# Design review: a nanobody against NADH dehydrogenase assembly factor 3

The target is NADH dehydrogenase [ubiquinone] 1 alpha subcomplex assembly factor 3 from Pseudomonadota, or possibly one domain of it.

Target sequence: MHIQQDETTATYQIKRYEPGKIWINEACYEQSVIIRPHQLIVPWEPNQFADLTTRHFESLYDNKPDILLLGTGEISAIPSDDLLQELWQKGIGIEFMDSRRACFTYTVLAAEERNVAACIIIQ

Starting nanobody, numbered sequentially along the chain: EVQLVESGGGLVQAGDSLRLSCTASGRTVNTSLVAWFRQAPGKEREFVSVINQNFDYTDYADSVRGRFSISADSAKNTVYLQMNSLKPEDTAVYYCAVRPPGSPFNLMLDASYAHWGQGTQVTVSS

The two are predicted to dock like this:
């Protein structure tokens, strides 16, 4: 249902997600990404949730999003207390969910022109 | 403001099917995200299903997953909730709603939605 669809100003739009693949604009990527409305980082090093450390988020420290989504792969997972605490000490609040839901949530928030970033594991 | 109207409710037997409709009219709201919620007598309103038409995504509460199916017909400004294998526990008033900008991040929370319709009653007898 579209009552009236606003045009987005985002440079990077997630178009589709499948296990192992993410479509951003006209391109298909088989690697993990960090996406913001006007910034795309590919590849993002981790390709599975177990490999995540605080250093994987360092690119966000200089320009923190208001909302950070972590797509944890095909299965929703909870980051370690150490990772959560360090990110919170850096002023970064993080939401975790499986990667399909992260793509979905990112798309909604980006269309609302929120200051959102998504770190999405593609495996 | 957009106005949402639910229809298609009724009295059915356990195991039956019903299809609910949510039709939008009125002024524009910036949303492709439409959700169904329900409220049983004496209970709080609970999430049922959500569809995002701009990103091929649907999701469901665990209690209805596999039995209910949400779909959209953008040409008719209508979202449907197909309810199969109905149980007495599905008895409720069903509401549709849309998400306004700036709402809470939890997309399954009723506080994240607005422009609620007046609801349509579904009653499932045993």
């Amino acid at each position: 249902m579209h009552i009236q669809q606003d045009e987005t100003t985002a440079t990077y739009q997630i178009k589709r997600y499948e296990p192992g693949k993410i479509w951003i604009n006209e391109a298909c990527y088989e690697q993990s990404v960090i996406i913001r409305p006007h910034q795309l980082i590919v590849p993002w090093e981790p390709n599975q949730f177990a490999d995540l450390t605080t250093r994987h988020f360092e690119s966000l420290y200089d320009n923190k999003p208001d909302i950070l989504l972590l797509g944890t792969g095909e299965i929703s997972a909870i980051p370690s207390d150490d990772l959560l605490q360090e990110l919170w000490q850096k002023g970064i609040g993080i939401e975790f969910m499986d990667s399909r839901r992260a793509c979905f949530t990112y798309t909604v928030l980006a269309a609302e022109e929120r200051n959102v970033a998504a770190c999405i594991i593609i495996q | 403001e957009v106005q949402l109207v639910e229809s298609g409710g009724g009295l059915v037997q356990a195991g039956d099917s019903l299809r609910l409709s949510c039709t939008a009219s009125g002024r524009t709201v910036n949303t492709s995200l439409v959700a169904w919620f329900r409220q049983a007598p004496g209970k709080e309103r609970e999430f049922v299903s959500v569809i995002n038409q701009n990103f091929d995504y649907t999701d469901y509460a665990d209690s209805v997953r596999g039995r209910f199916s949400i779909s959209a017909d953008s040409a008719k400004n209508t979202v449907y909730l197909q309810m199969n294998s109905l149980k007495p526990e599905d008895t409720a008033v069903y509401y549709c709603a849309v998400r306004p900008p700036g709402s809470p991040f939890n997309l399954m929370l009723d506080a994240s939605y607005a422009h609620w319709g007046q609801g349509t009653q579904v009653t499932v007898s045993s």

Every structure and outcome here is computed rather than measured, with each predicted complex judged at its binding interface.

## Changes across the three CDR loops

In round 1, with Arg27Ala and Ser103Asn, the predicted complex seems more loosely bound than the start. Binder Arg27 in CDR1 has no stable partner, and Ser103 in CDR3 only grazes target Arg114. The variant cannot be placed reliably, and such sparse contacts do not explain the loss. The start remains the running best.

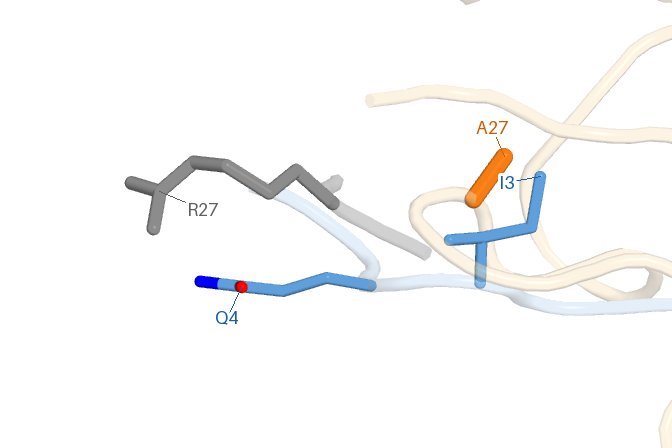
Arg27Ala overlaid on the earlier pose, with the old side chain gray, the new one orange, and target Ile3 and Gln4 blue. Only one of the repeated predictions is pictured each time, with dashes for its possible hydrogen bonds; only those that persist from model to model count as bonds in the text.

In round 2, the model suggests that Asn30Leu, Val50Thr and Arg99Ile leave affinity lower than before. In the running best, Asn30 in CDR1 brushes target Asp6, Val50 in CDR2 rests on target Phe104, and Arg99 in CDR3 forms a salt bridge with target Glu112. The new pose is uncertain, but isoleucine cannot keep that charge pair, which is one plausible cost.

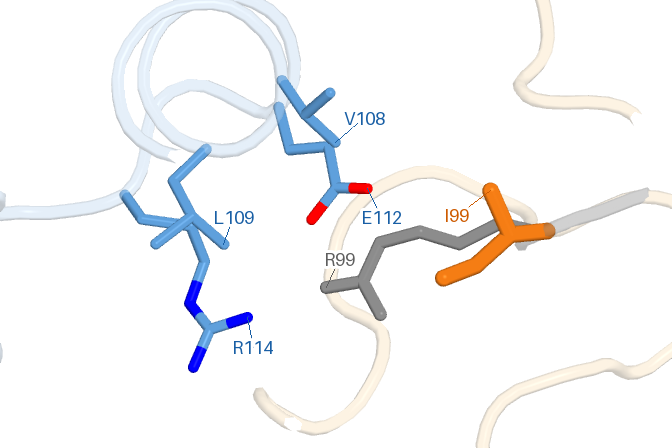
Arg99Ile overlaid on the earlier pose, with target Val108, Leu109, Glu112 and Arg114.

Round 3 brings Thr28Ser, Tyr57Arg and Leu107Lys: predicted binding deteriorates versus the running best. Beforehand, Thr28 in CDR1 meets target Gln4, Tyr57 in CDR2 lies against target Phe104, and Leu107 in CDR3 covers target Phe104, Thr105 and Val108. Adding positive charges over this largely nonpolar helix face is probably unfavorable, although no dependable structure confirms it.

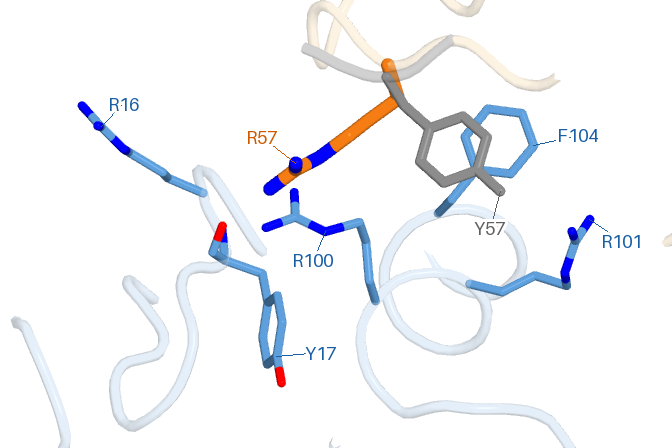
Tyr57Arg overlaid on the earlier pose, with target Arg100, Arg101 and Phe104.

Under Asp59Gly in round 4, predicted affinity moves downward. Binder Asp59 in CDR2 forms a salt bridge with target Arg101, and glycine removes the side chain altogether. The variant's placement is unresolved, but this lone change suggests that the bridge matters. Glycine's extra backbone freedom may also contribute.

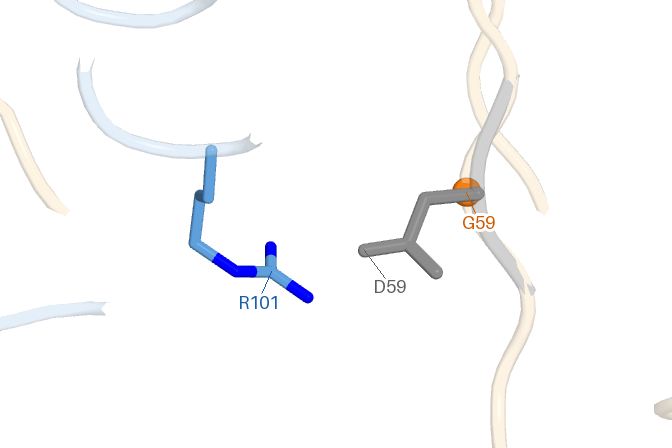
Asp59Gly overlaid on the earlier pose, with target Arg101.

I'd call round 5's Thr28Arg and Leu107Ser a predicted loser for binding. A long, charged side chain replaces the threonine beside target Gln4, and a small polar one replaces the leucine over target Phe104, Thr105 and Val108. Lost hydrophobic cover would fit round 3 too, but both rounds also alter binder Thr28 and neither yields a trustworthy pose.

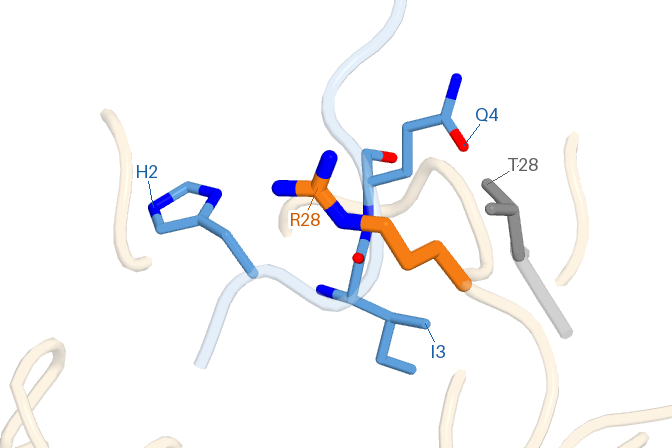
Thr28Arg overlaid on the earlier pose, with target His2, Ile3 and Gln4.

With Gln53Ile and Ser103Asp in round 6, the modelled complex seems about as tightly bound, and neither change is kept. Binder Gln53 in CDR2 makes no lasting contact, while Ser103 just reaches target Arg114. Aspartate could in principle pair with that arginine, but the geometry is uncertain and no net benefit appears.

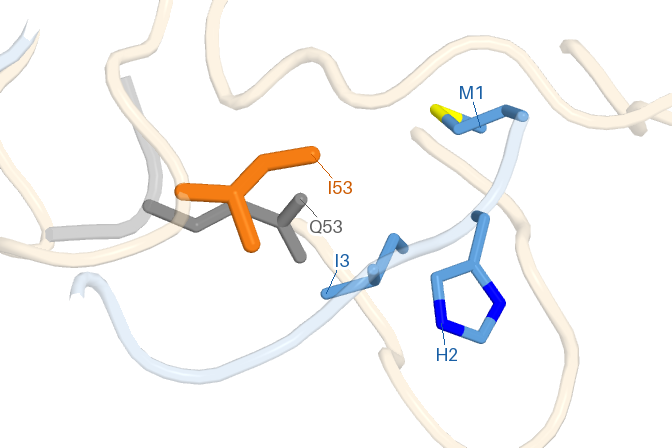
Gln53Ile with target Met1, His2 and Ile3.

## Target Glu112 and the surrounding binder loops

In round 7, the model suggests that Arg99Ser leaves affinity lower than before. Binder Arg99 pairs with target Glu112 but also sits near the like charge of target Arg114. Serine gives up both the attraction and the possible repulsion. Although the new arrangement is unclear, the result implies that arginine contributes more than it costs.

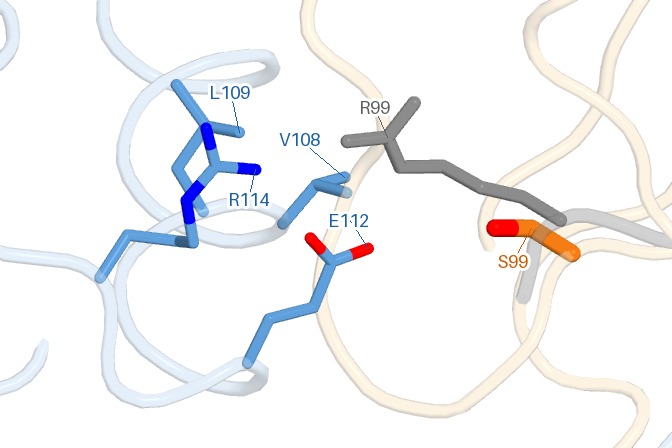
Arg99Ser overlaid on the earlier pose, with target Glu112 and Arg114.

Round 8 brings Thr28Leu, Pro100His and Phe105Tyr: predicted binding holds roughly steady, and the running best stays. Binder Thr28 contacts target Gln4, while in CDR3 Pro100 skims target Glu112 and Phe105 leans on target Ile67. The variant has no reliable pose. Tyrosine retains the aromatic ring and these sites may be tolerant, though opposing effects could also cancel.

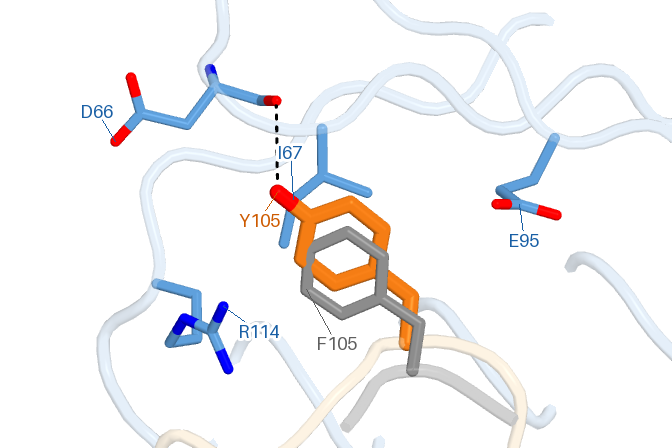
Phe105Tyr with target Asp66, Ile67, Glu95 and Arg114.

Under Asn30Asp, Phe55Ile and Arg99Tyr in round 9, computed affinity falls. Judging from the old contacts alone, the changes put a negative charge near target Asp6, remove a CDR2 aromatic ring from target Thr107, and break the bridge to target Glu112. Any of these could hurt.

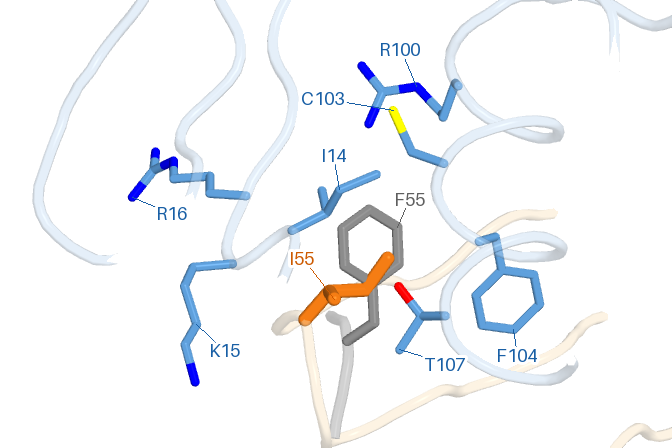
Phe55Ile with target residues including Cys103, Phe104 and Thr107.

I'd call round 10's Arg99Lys a loser for predicted binding. Lysine keeps the positive charge, so charge alone seems insufficient opposite target Glu112. Arginine reaches farther, and its flat guanidinium group can form paired hydrogen bonds with a carboxylate. That may be the difference, although the lysine's position is not established.

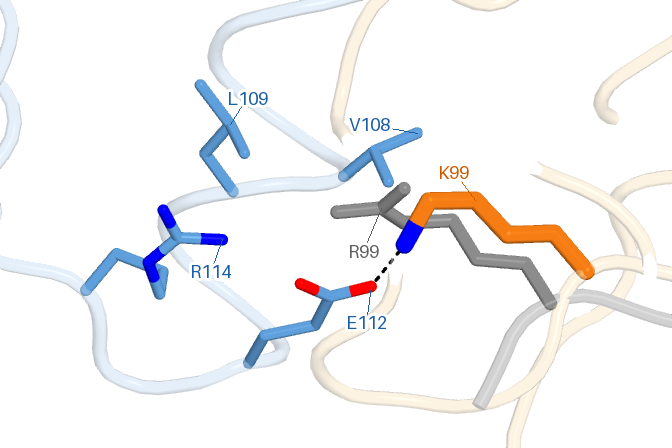
Arg99Lys with target Val108, Leu109, Glu112 and Arg114.

With Thr31Phe, Gln53Trp and Arg99Gln in round 11, the predicted complex seems more loosely bound. Binder Thr31 in CDR1 makes only glancing contact with target Gln4, and Gln53 has no regular partner. Where the new rings settle is unknown. Neutral glutamine cannot form the salt bridge to target Glu112, which may be enough to explain the decline.

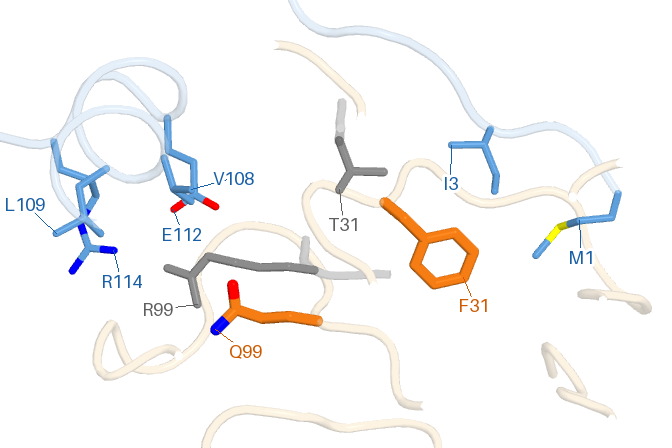
Thr31Phe and Arg99Gln with target Met1, Ile3, Glu112 and Arg114.

In round 12, the model suggests that Ser32Asp, Phe55Asn and Asp59Asn reduce affinity. Binder Ser32 in CDR1 has no consistent contact, but the other changes remove the ring against target Thr107 and neutralize the partner of target Arg101. The latter echoes round 4, though combined changes and a doubtful pose leave the cause open.

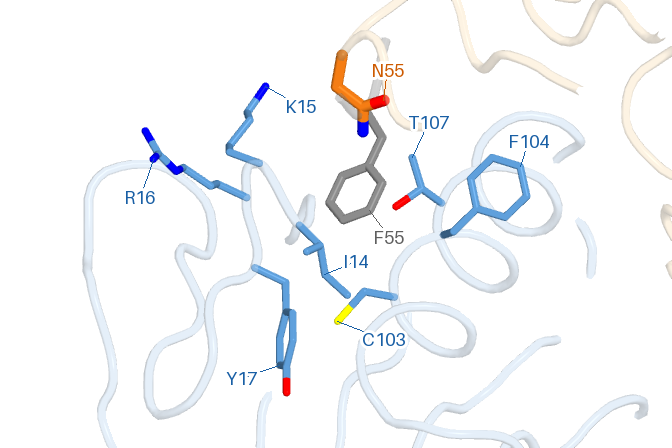
Phe55Asn overlaid on the earlier pose, with target Cys103, Phe104 and Thr107.

Round 13 pairs Thr28Ser with Arg99Tyr: modelled binding deteriorates versus the running best. Serine trims a methyl group beside target Gln4, while tyrosine offers target Glu112 bulk and a hydroxyl but no positive charge. The new contacts are uncertain, but the single changes at binder Arg99 make the missing bridge the likelier cause.

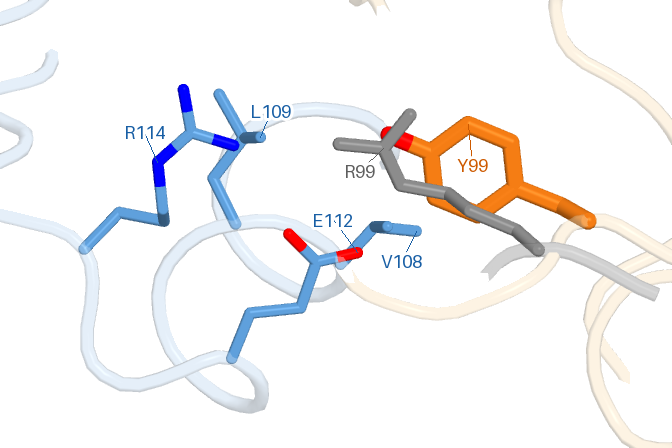
Arg99Tyr with target Val108, Leu109, Glu112 and Arg114.

Under Asn54Asp and Arg99Tyr in round 14, expected affinity moves downward. Binder Asn54 in CDR2 only brushes target Gln5, and this variant also lacks a settled pose. Every tyrosine variant at binder position 99 fares worse whatever accompanies it, again suggesting a need for the bridge to target Glu112. The start is still the running best.

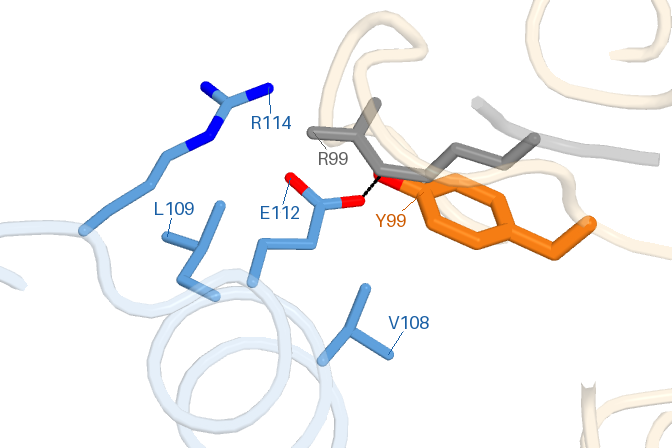
Arg99Tyr from round 14, with target Glu112 and Arg114.

## CDR2 and the surface around target Phe104

I'd call round 15's Asn52Ser a winner for predicted binding, by a large margin, and it is carried forward. This CDR2 position lies against target Phe104 both before and after, but the nanobody shifts. Binder Phe55 gains packing against target Ile3 and Val108, and Gly102 in CDR3 gains a backbone hydrogen bond to target Glu112. In exchange, binder Val50 leaves target Phe104 and binder Leu107 leaves target Val108.

The smaller serine probably lets the loops seat better on the helix. Since only one residue changes, this round shows how shortening a side chain can alter contacts well beyond its own.

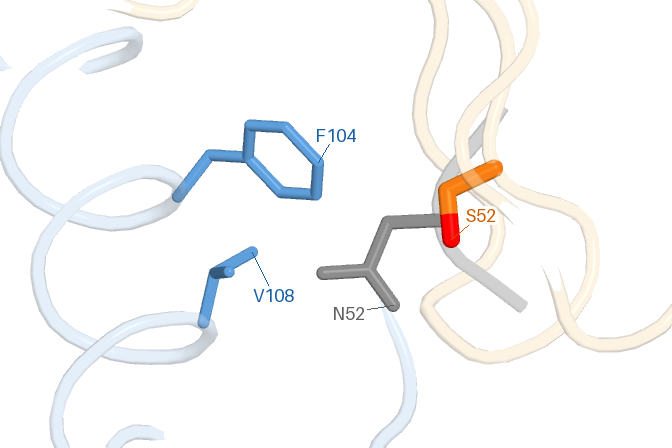
Asn52Ser with target Phe104 and Val108.

With Leu33Val, Asn54Lys and Phe55Tyr in round 16, the predicted complex seems more tightly bound, and all three join the running best. In CDR1, the shorter Val33 keeps contact with target Phe104 but gives up target Val108. Binder position 54 trades a faint contact with target Gln4 for an equally faint one with His2. Binder Tyr55 covers target Ile3, Phe104, Thr107 and Val108, just as phenylalanine does in the preceding design.

Elsewhere, binder Tyr57 gains packing against target Arg101. A subtle improvement in fit is plausible, but the contacts do not single out any one change.

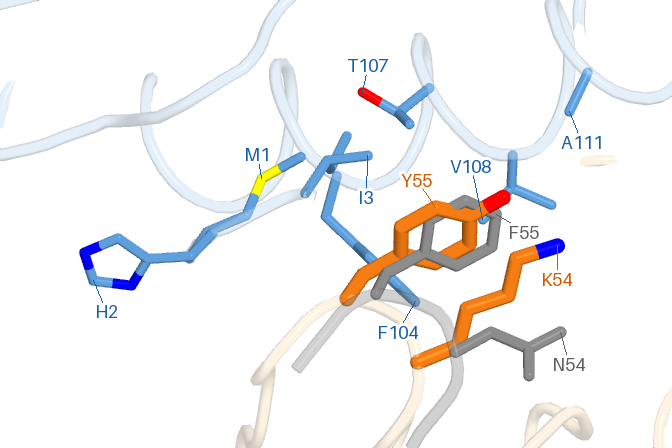
Phe55Tyr and Asn54Lys with target His2, Ile3, Phe104, Thr107 and Val108.

In round 17, the model suggests that Tyr55Arg leaves affinity lower than before, so tyrosine stays. Its ring spans target Ile3, Phe104, Thr107 and Val108, whereas arginine finds no stable partner. The pose shifts, and binder Tyr57 loses its packing against target Arg100 and Arg101, while binder Phe105 leaves target Ile67.

New contacts do form: binder Val33 reaches target Val108, Val50 returns to target Phe104, and Tyr57 hydrogen-bonds to the backbone of target Ile14. They evidently fail to compensate. This mostly nonpolar patch appears to suit a broad ring better than a flexible, charged chain.

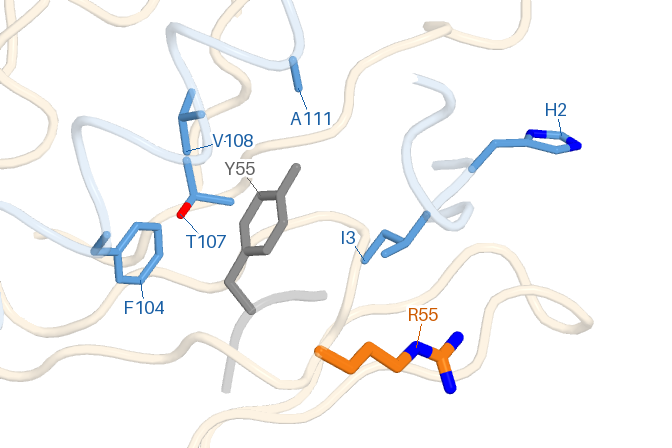
Tyr55Arg with target Ile3, Phe104, Thr107 and Val108.

## CDR3 along the target helix

Round 18 brings Leu107Met and Met108Leu: predicted binding improves over the running best, and both are kept. Binder Met107 retains leucine's contact with target Phe104 and also reaches target Val108, restoring a contact lost in round 15. Binder Leu108 rests against target Arg101, as methionine does before the change. The longer, more flexible side chain at 107 may suit the shifted pose, but neither change is tested alone.

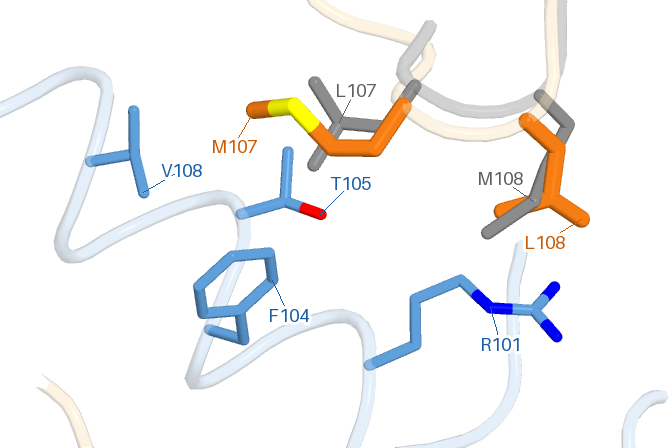
Leu107Met and Met108Leu with target Arg101, Phe104, Thr105 and Val108.

## The whole interface

The overall best design carries Leu33Val, Asn52Ser, Asn54Lys, Phe55Tyr, Leu107Met and Met108Leu. It is predicted to bind far better than the start, and its interface is modelled with confidence.

Final sequence: EVQLVESGGGLVQAGDSLRLSCTASGRTVNTSVVAWFRQAPGKEREFVSVISQKYDYTDYADSVRGRFSISADSAKNTVYLQMNSLKPEDTAVYYCAVRPPGSPFNMLLDASYAHWGQGTQVTVSS

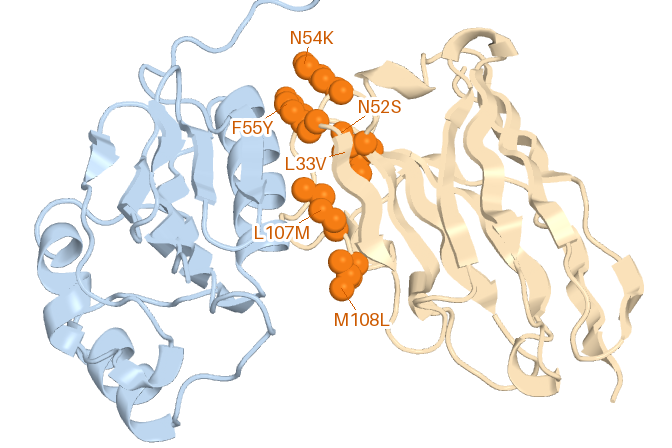
The final complex, with the target pale blue, the binder pale orange, and side chains that differ from the start as orange spheres.

The predictions favor a close, largely nonpolar fit around target Phe104, which binder Val33, Ser52, Tyr55, Tyr57 and Met107 all contact. A small serine at binder position 52 has the clearest support. Position 55 appears to want an aromatic ring that extends to target Thr107 and Val108, while Tyr57 also lies along target Arg100 and Arg101. In CDR3, hydrophobic Met107 and Leu108 are favored as a pair, and binder Phe105 ends up against target Glu95, Thr105 and Leu109.

They also favor keeping the salt bridges that flank this patch, binder Arg99 with target Glu112 and binder Asp59 with target Arg101, despite the nearby like charges of target Arg114 and Asp98. Backbone hydrogen bonds add to these, linking binder Thr58, Gly102 and Ser103 to target Arg100, Glu112 and Arg114, respectively.

On these predictions, the changes to avoid in the binder are replacing Arg99, even with lysine, removing the acid at 59, and putting arginine in place of the ring at 55. Lysine or serine at 107 and arginine at 57 also look unfavorable, though that evidence comes only from combined changes.